User: The target is a post-transcriptional regulator from Bacillales.

Target sequence: MGVEEISNMQFDVDIQMMCKSKAEEFRLIGYEHVTGKDIWTCVSSKYAKEGIPPLYKLANDILSLKVTSFMNFMTMSAYRGATFD

Starting nanobody, numbered sequentially: EVQLVESGGGLVQPGGSLTLSCAASGFISGITVEAWYRQAPGKKRELVAGIFSSGKTFYADSVKGRFTISRDNAKNSVYLQMNSLRAEDTAVYYCAALATASGPGATRAYWGQGTLVTVSS

Folding the sequences together gives this model.
Amino acid sequence: MGVEEISNMQFDVDIQMMCKSKAEEFRLIGYEHVTGKDIWTCVSSKYAKEGIPPLYKLANDILSLKVTSFMNFMTMSAYRGATFD
Amino acid sequence: EVQLVESGGGLVQPGGSLTLSCAASGFISGITVEAWYRQAPGKKRELVAGIFSSGKTFYADSVKGRFTISRDNAKNSVYLQMNSLRAEDTAVYYCAALATASGPGATRAYWGQGTLVTVSS
Repeated sequence: MGVEEISNMQFDVDIQMMCKSKAEEFRLIGYEHVTGKDIWTCVSSKYAKEGIPPLYKLANDILSLKVTSFMNFMTMSAYRGATFD
Repeated sequence: EVQLVESGGGLVQPGGSLTLSCAASGFISGITVEAWYRQAPGKKRELVAGIFSSGKTFYADSVKGRFTISRDNAKNSVYLQMNSLRAEDTAVYYCAALATASGPGATRAYWGQGTLVTVSS
């Protein structure tokens, strides 16, 4: 399970649609600029080290993603832990 | 106010079979995935099976080969066929749906109230 396999999962139509739906959920809460790609980046961040899980675990990782966990990930990735407060 | 309603739970002997049904009370626009979860007493709720809008299915390792998820779009229903049931399959089973539709105060995830499956001699 390598980087190429992770990238291929990104283009799976079913996974793309789940990520799009999750992004829309977060946009409704008020995080207007979240995209499906942002969701995938967050969820898949651990797969390079731990390996790509079976489809059901991958689906559950997307379904169960909480907005607070997502925002913490995006903040740490983009700003090295800083915020714009 | 669309609701998911599970049915088909009950008491069944080990090795037996049971079919769970999940019906939506109305139309849910933009469903991307429908799934069954279960929660046994004292345990975390766990994903059992799911079906994408494409028709592709996925299963937890613990049920693969014994459970089959299917969808009947004409009846707006999702089914979980459970065969070769074991005591460890005893749980409350919940159906869930994730959708892209949105609006003020709307939820993106729909959950049923659950149906109890007991596998016991």

Expert: Every structure and binding outcome here is a prediction, with no measurement behind it.

User: What does V33Q+F52K do to the nanobody?

Expert: The modelled interface deteriorates, so the starting design remains the template. Val33 in CDR1 rests against the target's Met18, and Phe52 in CDR2 against its Asp14, Met18 and Leu55. Polar replacements probably suit this largely greasy patch poorly, but the variant cannot be placed reliably, and neither change can be blamed alone.

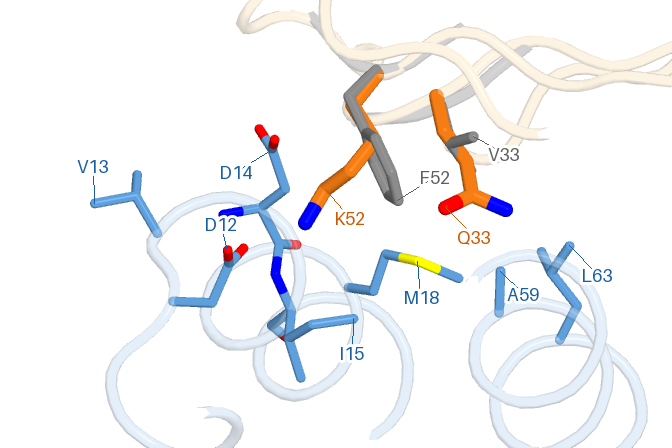
V33Q+F52K overlaid on the template's pose, with old side chains gray, new ones orange and target residues, including Asp14 and Met18, blue. These views use one predicted model apiece and draw its polar contacts as dashes; the discussion ignores those that don't recur across predictions.

User: What about V33W+L98V?

Expert: This is expected to be a weaker binder. In the template, Val33 meets the target's Met18, while Leu98 in CDR3 meets its Ser21 and Leu63. Tryptophan may crowd one site and the shorter valine may underfill the other, though the new pose is too uncertain to tell.

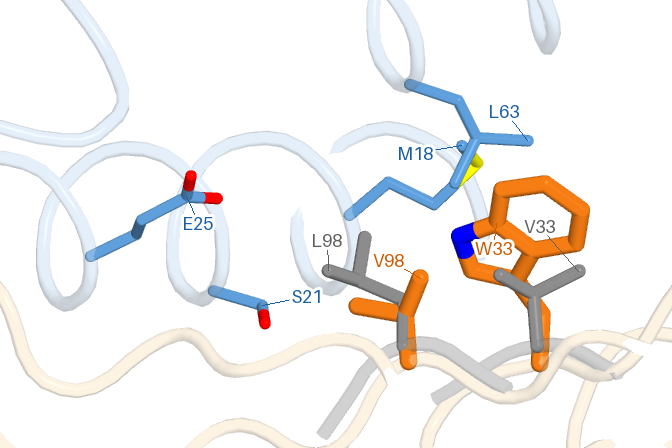
V33W+L98V overlaid on the template's pose, near target Met18, Ser21 and Leu63.

User: How does F52Y fare?

Expert: It is a predicted loss. Tyrosine adds only a hydroxyl to the ring lying against the target's Asp14, Met18 and Leu55, yet no dependable pose emerges. The site may lack the room or a hydrogen-bond partner for that group.

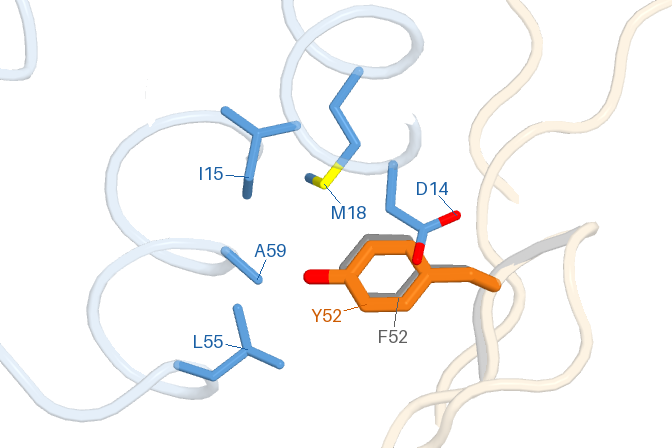
F52Y overlaid on the template's pose, among target Asp14, Met18 and Leu55.

User: And F58V+A106R?

Expert: The pair is inferior by the score. Phe58 in CDR2 covers the target's Leu55, Tyr56 and Ala59, whereas Ala106 in CDR3 only grazes its Leu28. Valine would offer less surface for packing, but the variant's contacts are uncertain and this round cannot separate the changes.

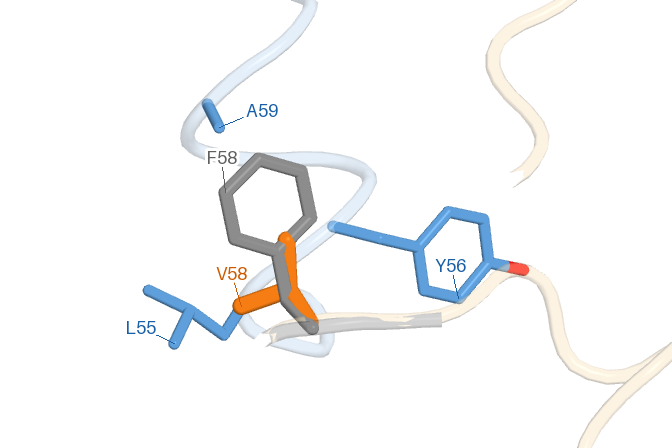
F58V overlaid on the template's pose, beside target Leu55, Tyr56 and Ala59.

User: What happens with G103V?

Expert: It is predicted to be harmless, with no benefit either, so the template stays. Gly103 in CDR3 brushes the target's Leu28, and valine finds no lasting contact. A hydrophobic side chain presumably adds little without a surface to cover.

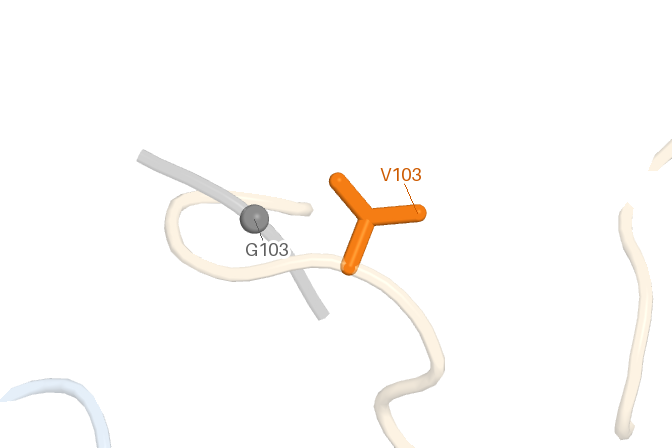
G103V, with no target residue close enough to be drawn.

User: What does K56R do?

Expert: The modelled interface improves, and Arg56 enters the template. Lys56 in CDR2 forms salt bridges with the target's Asp12 and Asp14. Arginine keeps both and also leans against the target's Leu55. Its longer side chain and broad, flat tip seem to add packing while still matching the acidic pair.

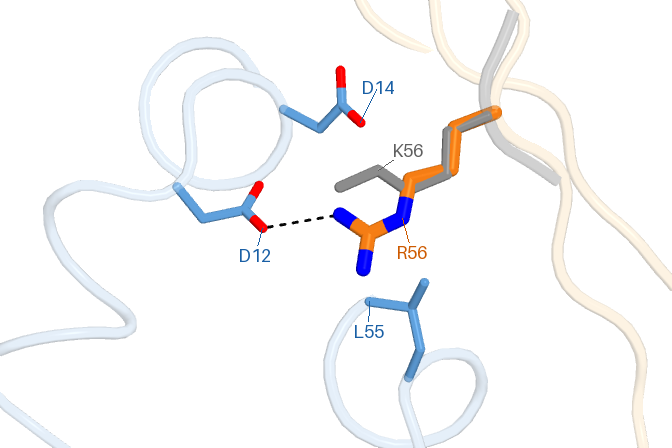
K56R beside target Asp12, Asp14 and Leu55.

User: How about F52N+S53K?

Expert: That brings a large predicted loss. In CDR2, it removes the ring that sits on the target's Asp14, Met18 and Leu55, and puts a charge where Ser53 skims its Met17. Either could disfavor a hydrophobic surface, though there is no trustworthy pose to show how.

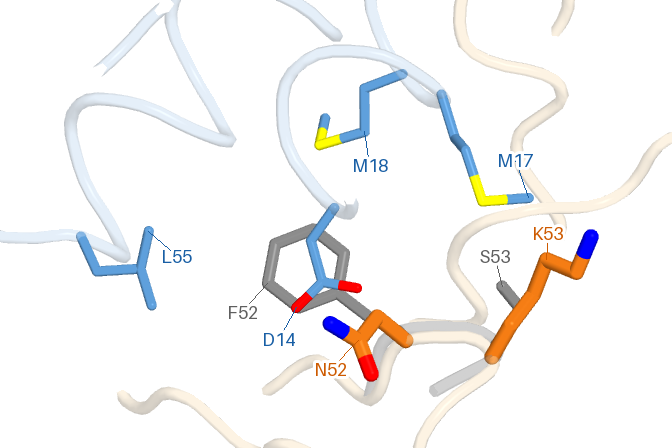
F52N+S53K overlaid on the template's pose, near target Asp14, Met17, Met18 and Leu55.

User: And S54Y+Y59D?

Expert: This variant is expected to be a much weaker binder. Both positions are in CDR2, where Ser54 hydrogen-bonds to the target's Asp14 and Tyr59 lightly touches its Tyr56. A bulky ring may not fit where serine makes its short-range bond, but the new arrangement is unresolved and the aspartate could also contribute.

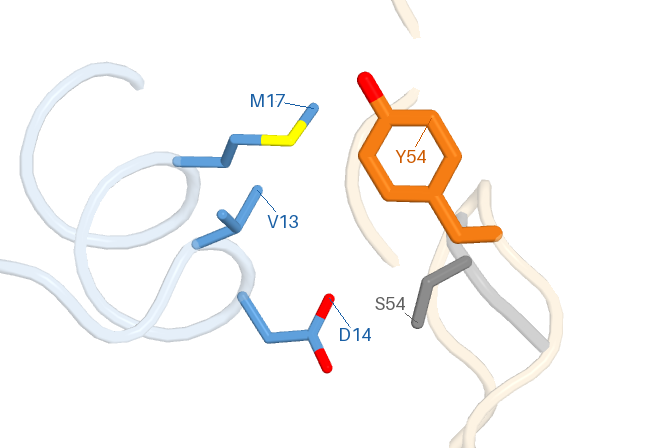
S54Y beside target Val13, Asp14 and Met17.

User: What comes of Y59N+A109T?

Expert: It is a predicted gain, and both changes join the template. Asn59 stays as marginal to the target's Tyr56 as tyrosine is. In CDR3, Ala109 hardly reaches the target's Glu25, while threonine's hydroxyl allows a hydrogen bond to it. The binder's Leu98 also shifts from the target's Leu63 to Met18. The new bond is a plausible cause, although neither change is tested alone.

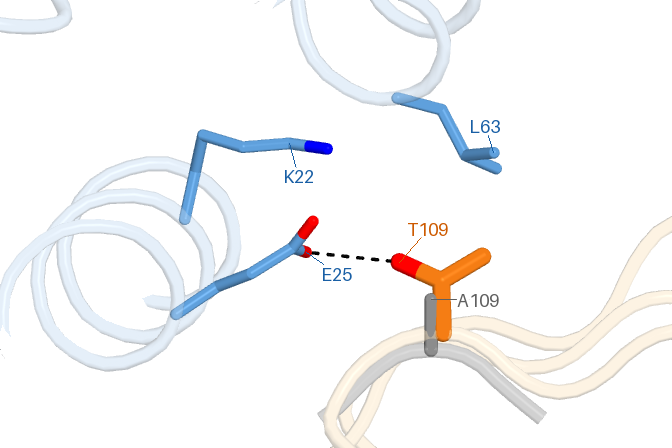
A109T near target Lys22, Glu25 and Leu63.

User: What about F52H+S54R?

Expert: The modelled interface deteriorates sharply, leaving no reliable pose. Histidine is more polar than the phenylalanine covering the target's Met18 and Leu55. Arginine might seem a good partner for the target's Asp14, but it is far longer than the serine bonded there. Either mismatch could matter.

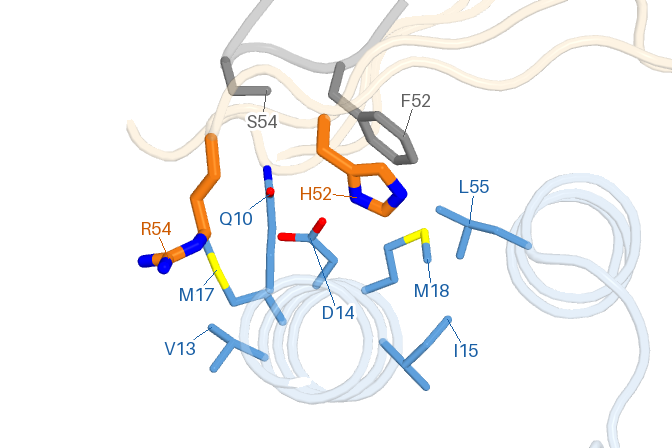
F52H+S54R among target Asp14, Met17, Met18 and Leu55.

User: How does T100S compare?

Expert: It is about level by the score and is not kept. In the current template, Thr100 in CDR3 makes only glancing contact with the target's Ser21 and Glu24. Serine hydrogen-bonds to both, perhaps gaining little because those bonds replace ones to water.

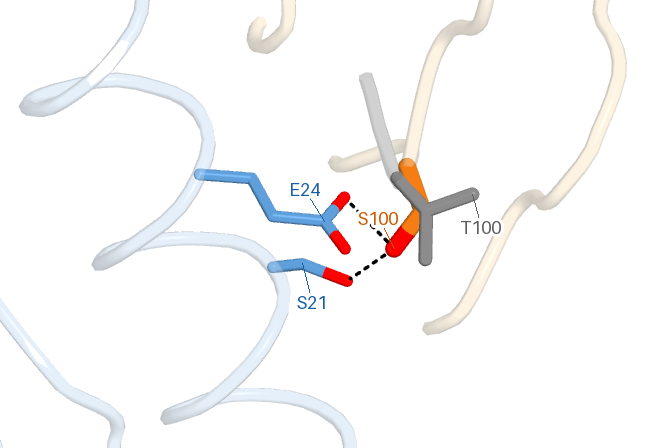
T100S beside target Ser21 and Glu24.

User: And T100I+A101G?

Expert: The pair is predicted to be neutral, so the template is unchanged. Ile100 settles against the target's Lys20 and Ser21. Next to it, Gly101 trades alanine's packing on the target's Glu24 and Leu28 for a backbone hydrogen bond to Glu24. The binder's Ala99 gains a backbone bond to Ser21, and its Arg108 meets Glu24. Gains and losses apparently cancel.

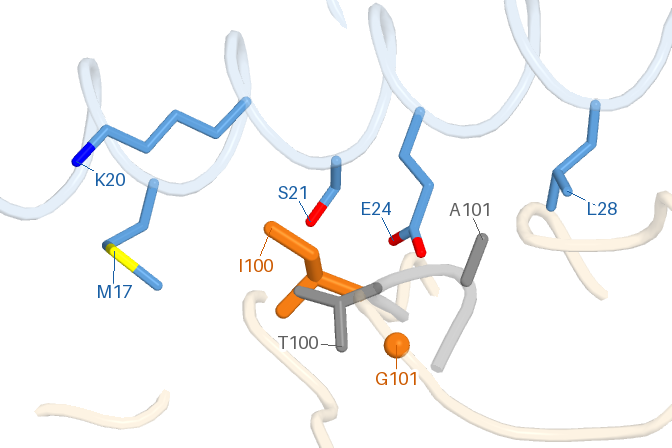
T100I+A101G near target Lys20, Ser21, Glu24 and Leu28.

User: What does V33M do?

Expert: It is predicted to be harmful. Methionine touches the target's Met18 as valine does, but the binder's framework residue Tyr37 loses its hydrogen bond to the target's Asn60 and its packing against Asn60 and Leu63. The longer side chain may disturb how the neighboring surface seats.

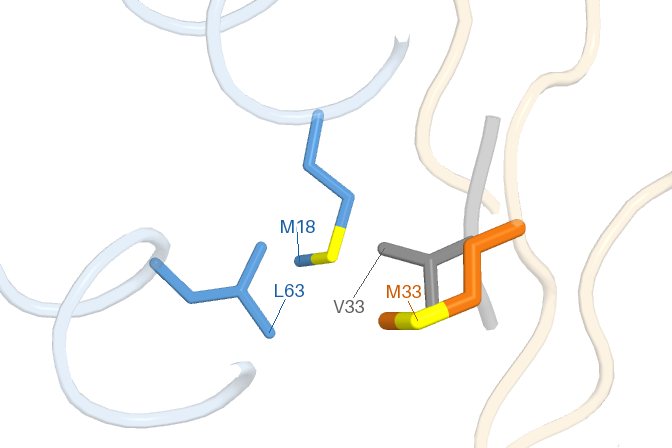
V33M beside target Met18 and Leu63.

User: What about R56D?

Expert: The result is far inferior by the score. Arginine's salt bridges to the target's Asp12 and Asp14 disappear, along with its contact with Leu55. Aspartate still lies against Asp14, now setting negative charge beside negative charge. That reversal probably outweighs the contact that the binder's Leu98 regains with the target's Leu63.

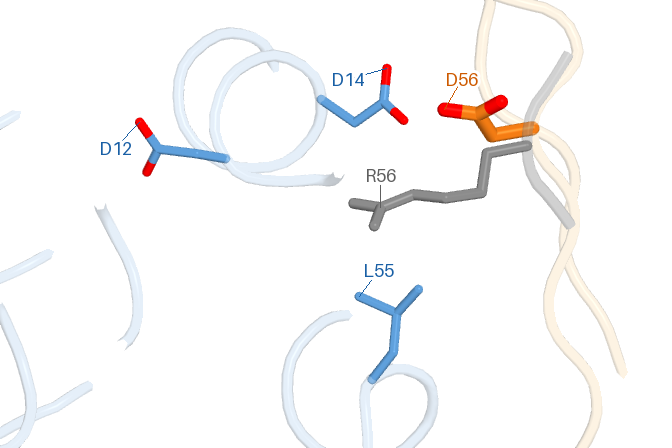
R56D beside target Asp12, Asp14 and Leu55.

User: And F52R?

Expert: A much weaker binder is expected, and its pose cannot be pinned down. Although the target's Asp14 is nearby, Phe52 also covers its Met18 and Leu55, where burying a charge would be costly. Every replacement tried here is more polar than phenylalanine, which suggests a need for a nonpolar ring.

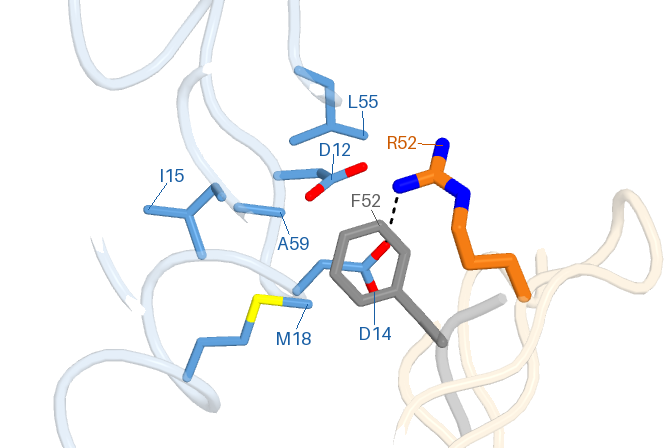
F52R among target Asp14, Ile15, Met18 and Leu55.

User: How does T100I fare by itself?

Expert: Alone, it is a predicted loss. Isoleucine presses against the target's Ser21 and Glu24, which threonine only skims, and the binder's Leu98 regains the target's Leu63. These added contacts do not explain the result. Since T100I+A101G is neutral on the same template, glycine appears to offset the cost, perhaps by letting the loop adjust.

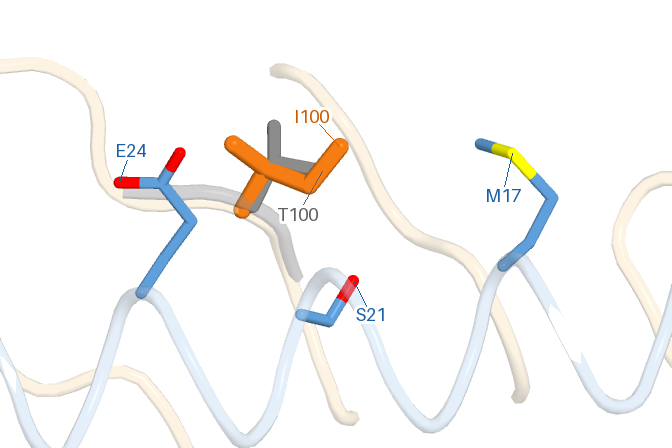
T100I near target Met17, Ser21 and Glu24.

User: And A106R by itself?

Expert: This is expected to be a stronger binder, and it becomes the template. Alanine by now rests on the target's Leu28, and arginine does too, with no new salt bridge. In CDR1, Thr32 gains packing against the target's Met18 and Ser21. The binder's Leu98 moves from Met18 to Leu63, while its Arg108 leaves the target's Glu25. The benefit may therefore come from a wider reseating. It also points to F58V as the likelier problem in the earlier pair, though that template differs.

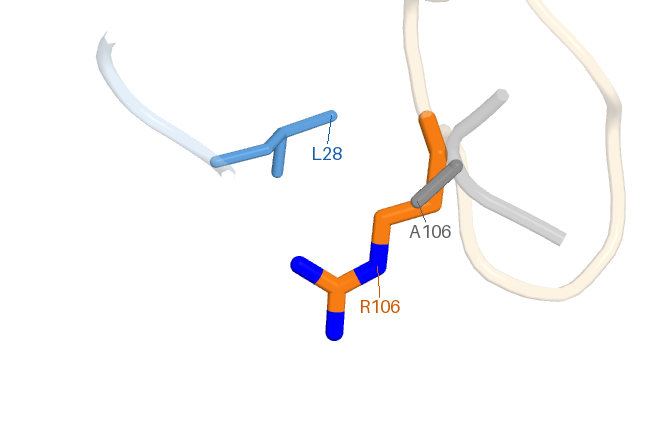
A106R beside target Leu28.

User: What does T109K do?

Expert: The modelled interface deteriorates, so Thr109 stays. Threonine holds the target's Glu25 through backbone and side-chain hydrogen bonds, whereas lysine finds no stable partner despite its opposite charge. The binder's Thr32 also loses its hold on the target's Met18 and Ser21, and a new backbone bond between framework Leu47 and the target's Tyr56 does not compensate. Geometry seems to matter more than charge here.

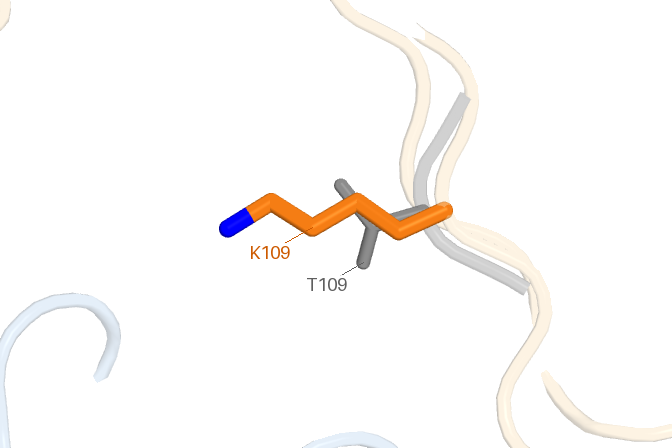
T109K with the template overlaid on the new pose and no target residue close enough to be drawn.

User: Which design is best overall?

Expert: The template carrying K56R+Y59N+A106R+A109T is far superior to the start by the score, and its interface is predicted with confidence.

Its sequence is: EVQLVESGGGLVQPGGSLTLSCAASGFISGITVEAWYRQAPGKKRELVAGIFSSGRTFNADSVKGRFTISRDNAKNSVYLQMNSLRAEDTAVYYCAALATASGPGRTRTYWGQGTLVTVSS

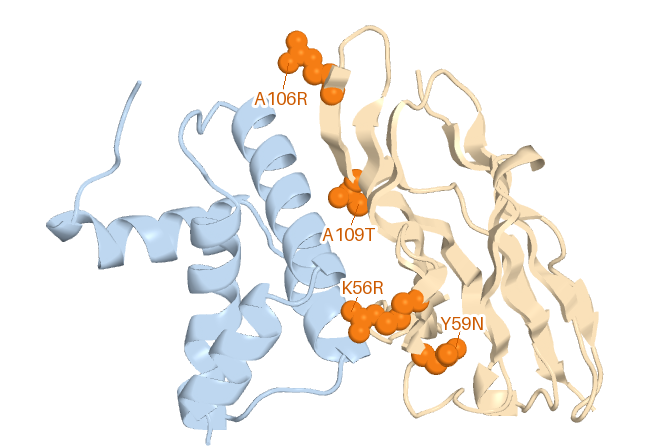
The whole final complex, with the target pale blue, the binder pale orange and the side chains that differ from the start as orange spheres.

User: What does this target want from a binder?

Expert: The predictions favor a hydrophobic center, with the binder's Phe52 on the target's Met18 and Leu55, a compact Val33 on Met18, and Phe58 across Leu55, Tyr56 and Ala59. The framework extends this surface, with Tyr37 bonded to the target's Asn60, and Leu47, Ala60 and Asp61 around its Tyr56.

Around that center they favor well-fitted polar groups: arginine at binder position 56 for the target's Asp12 and Asp14, a small Ser54 for Asp14, and Thr109 for Glu25. Arginine is preferred to alanine at binder position 106, beside the target's Leu28, while the binder's Thr32 and Leu98 both meet the target's Ser21.

They disfavor polar or charged replacements for Phe52, extra bulk at binder position 33, negative charge at 56, lysine at 109 and probably a smaller residue at 58. The changes tried at binder positions 100, 101 and 103 bring no predicted gain, even when they add contacts.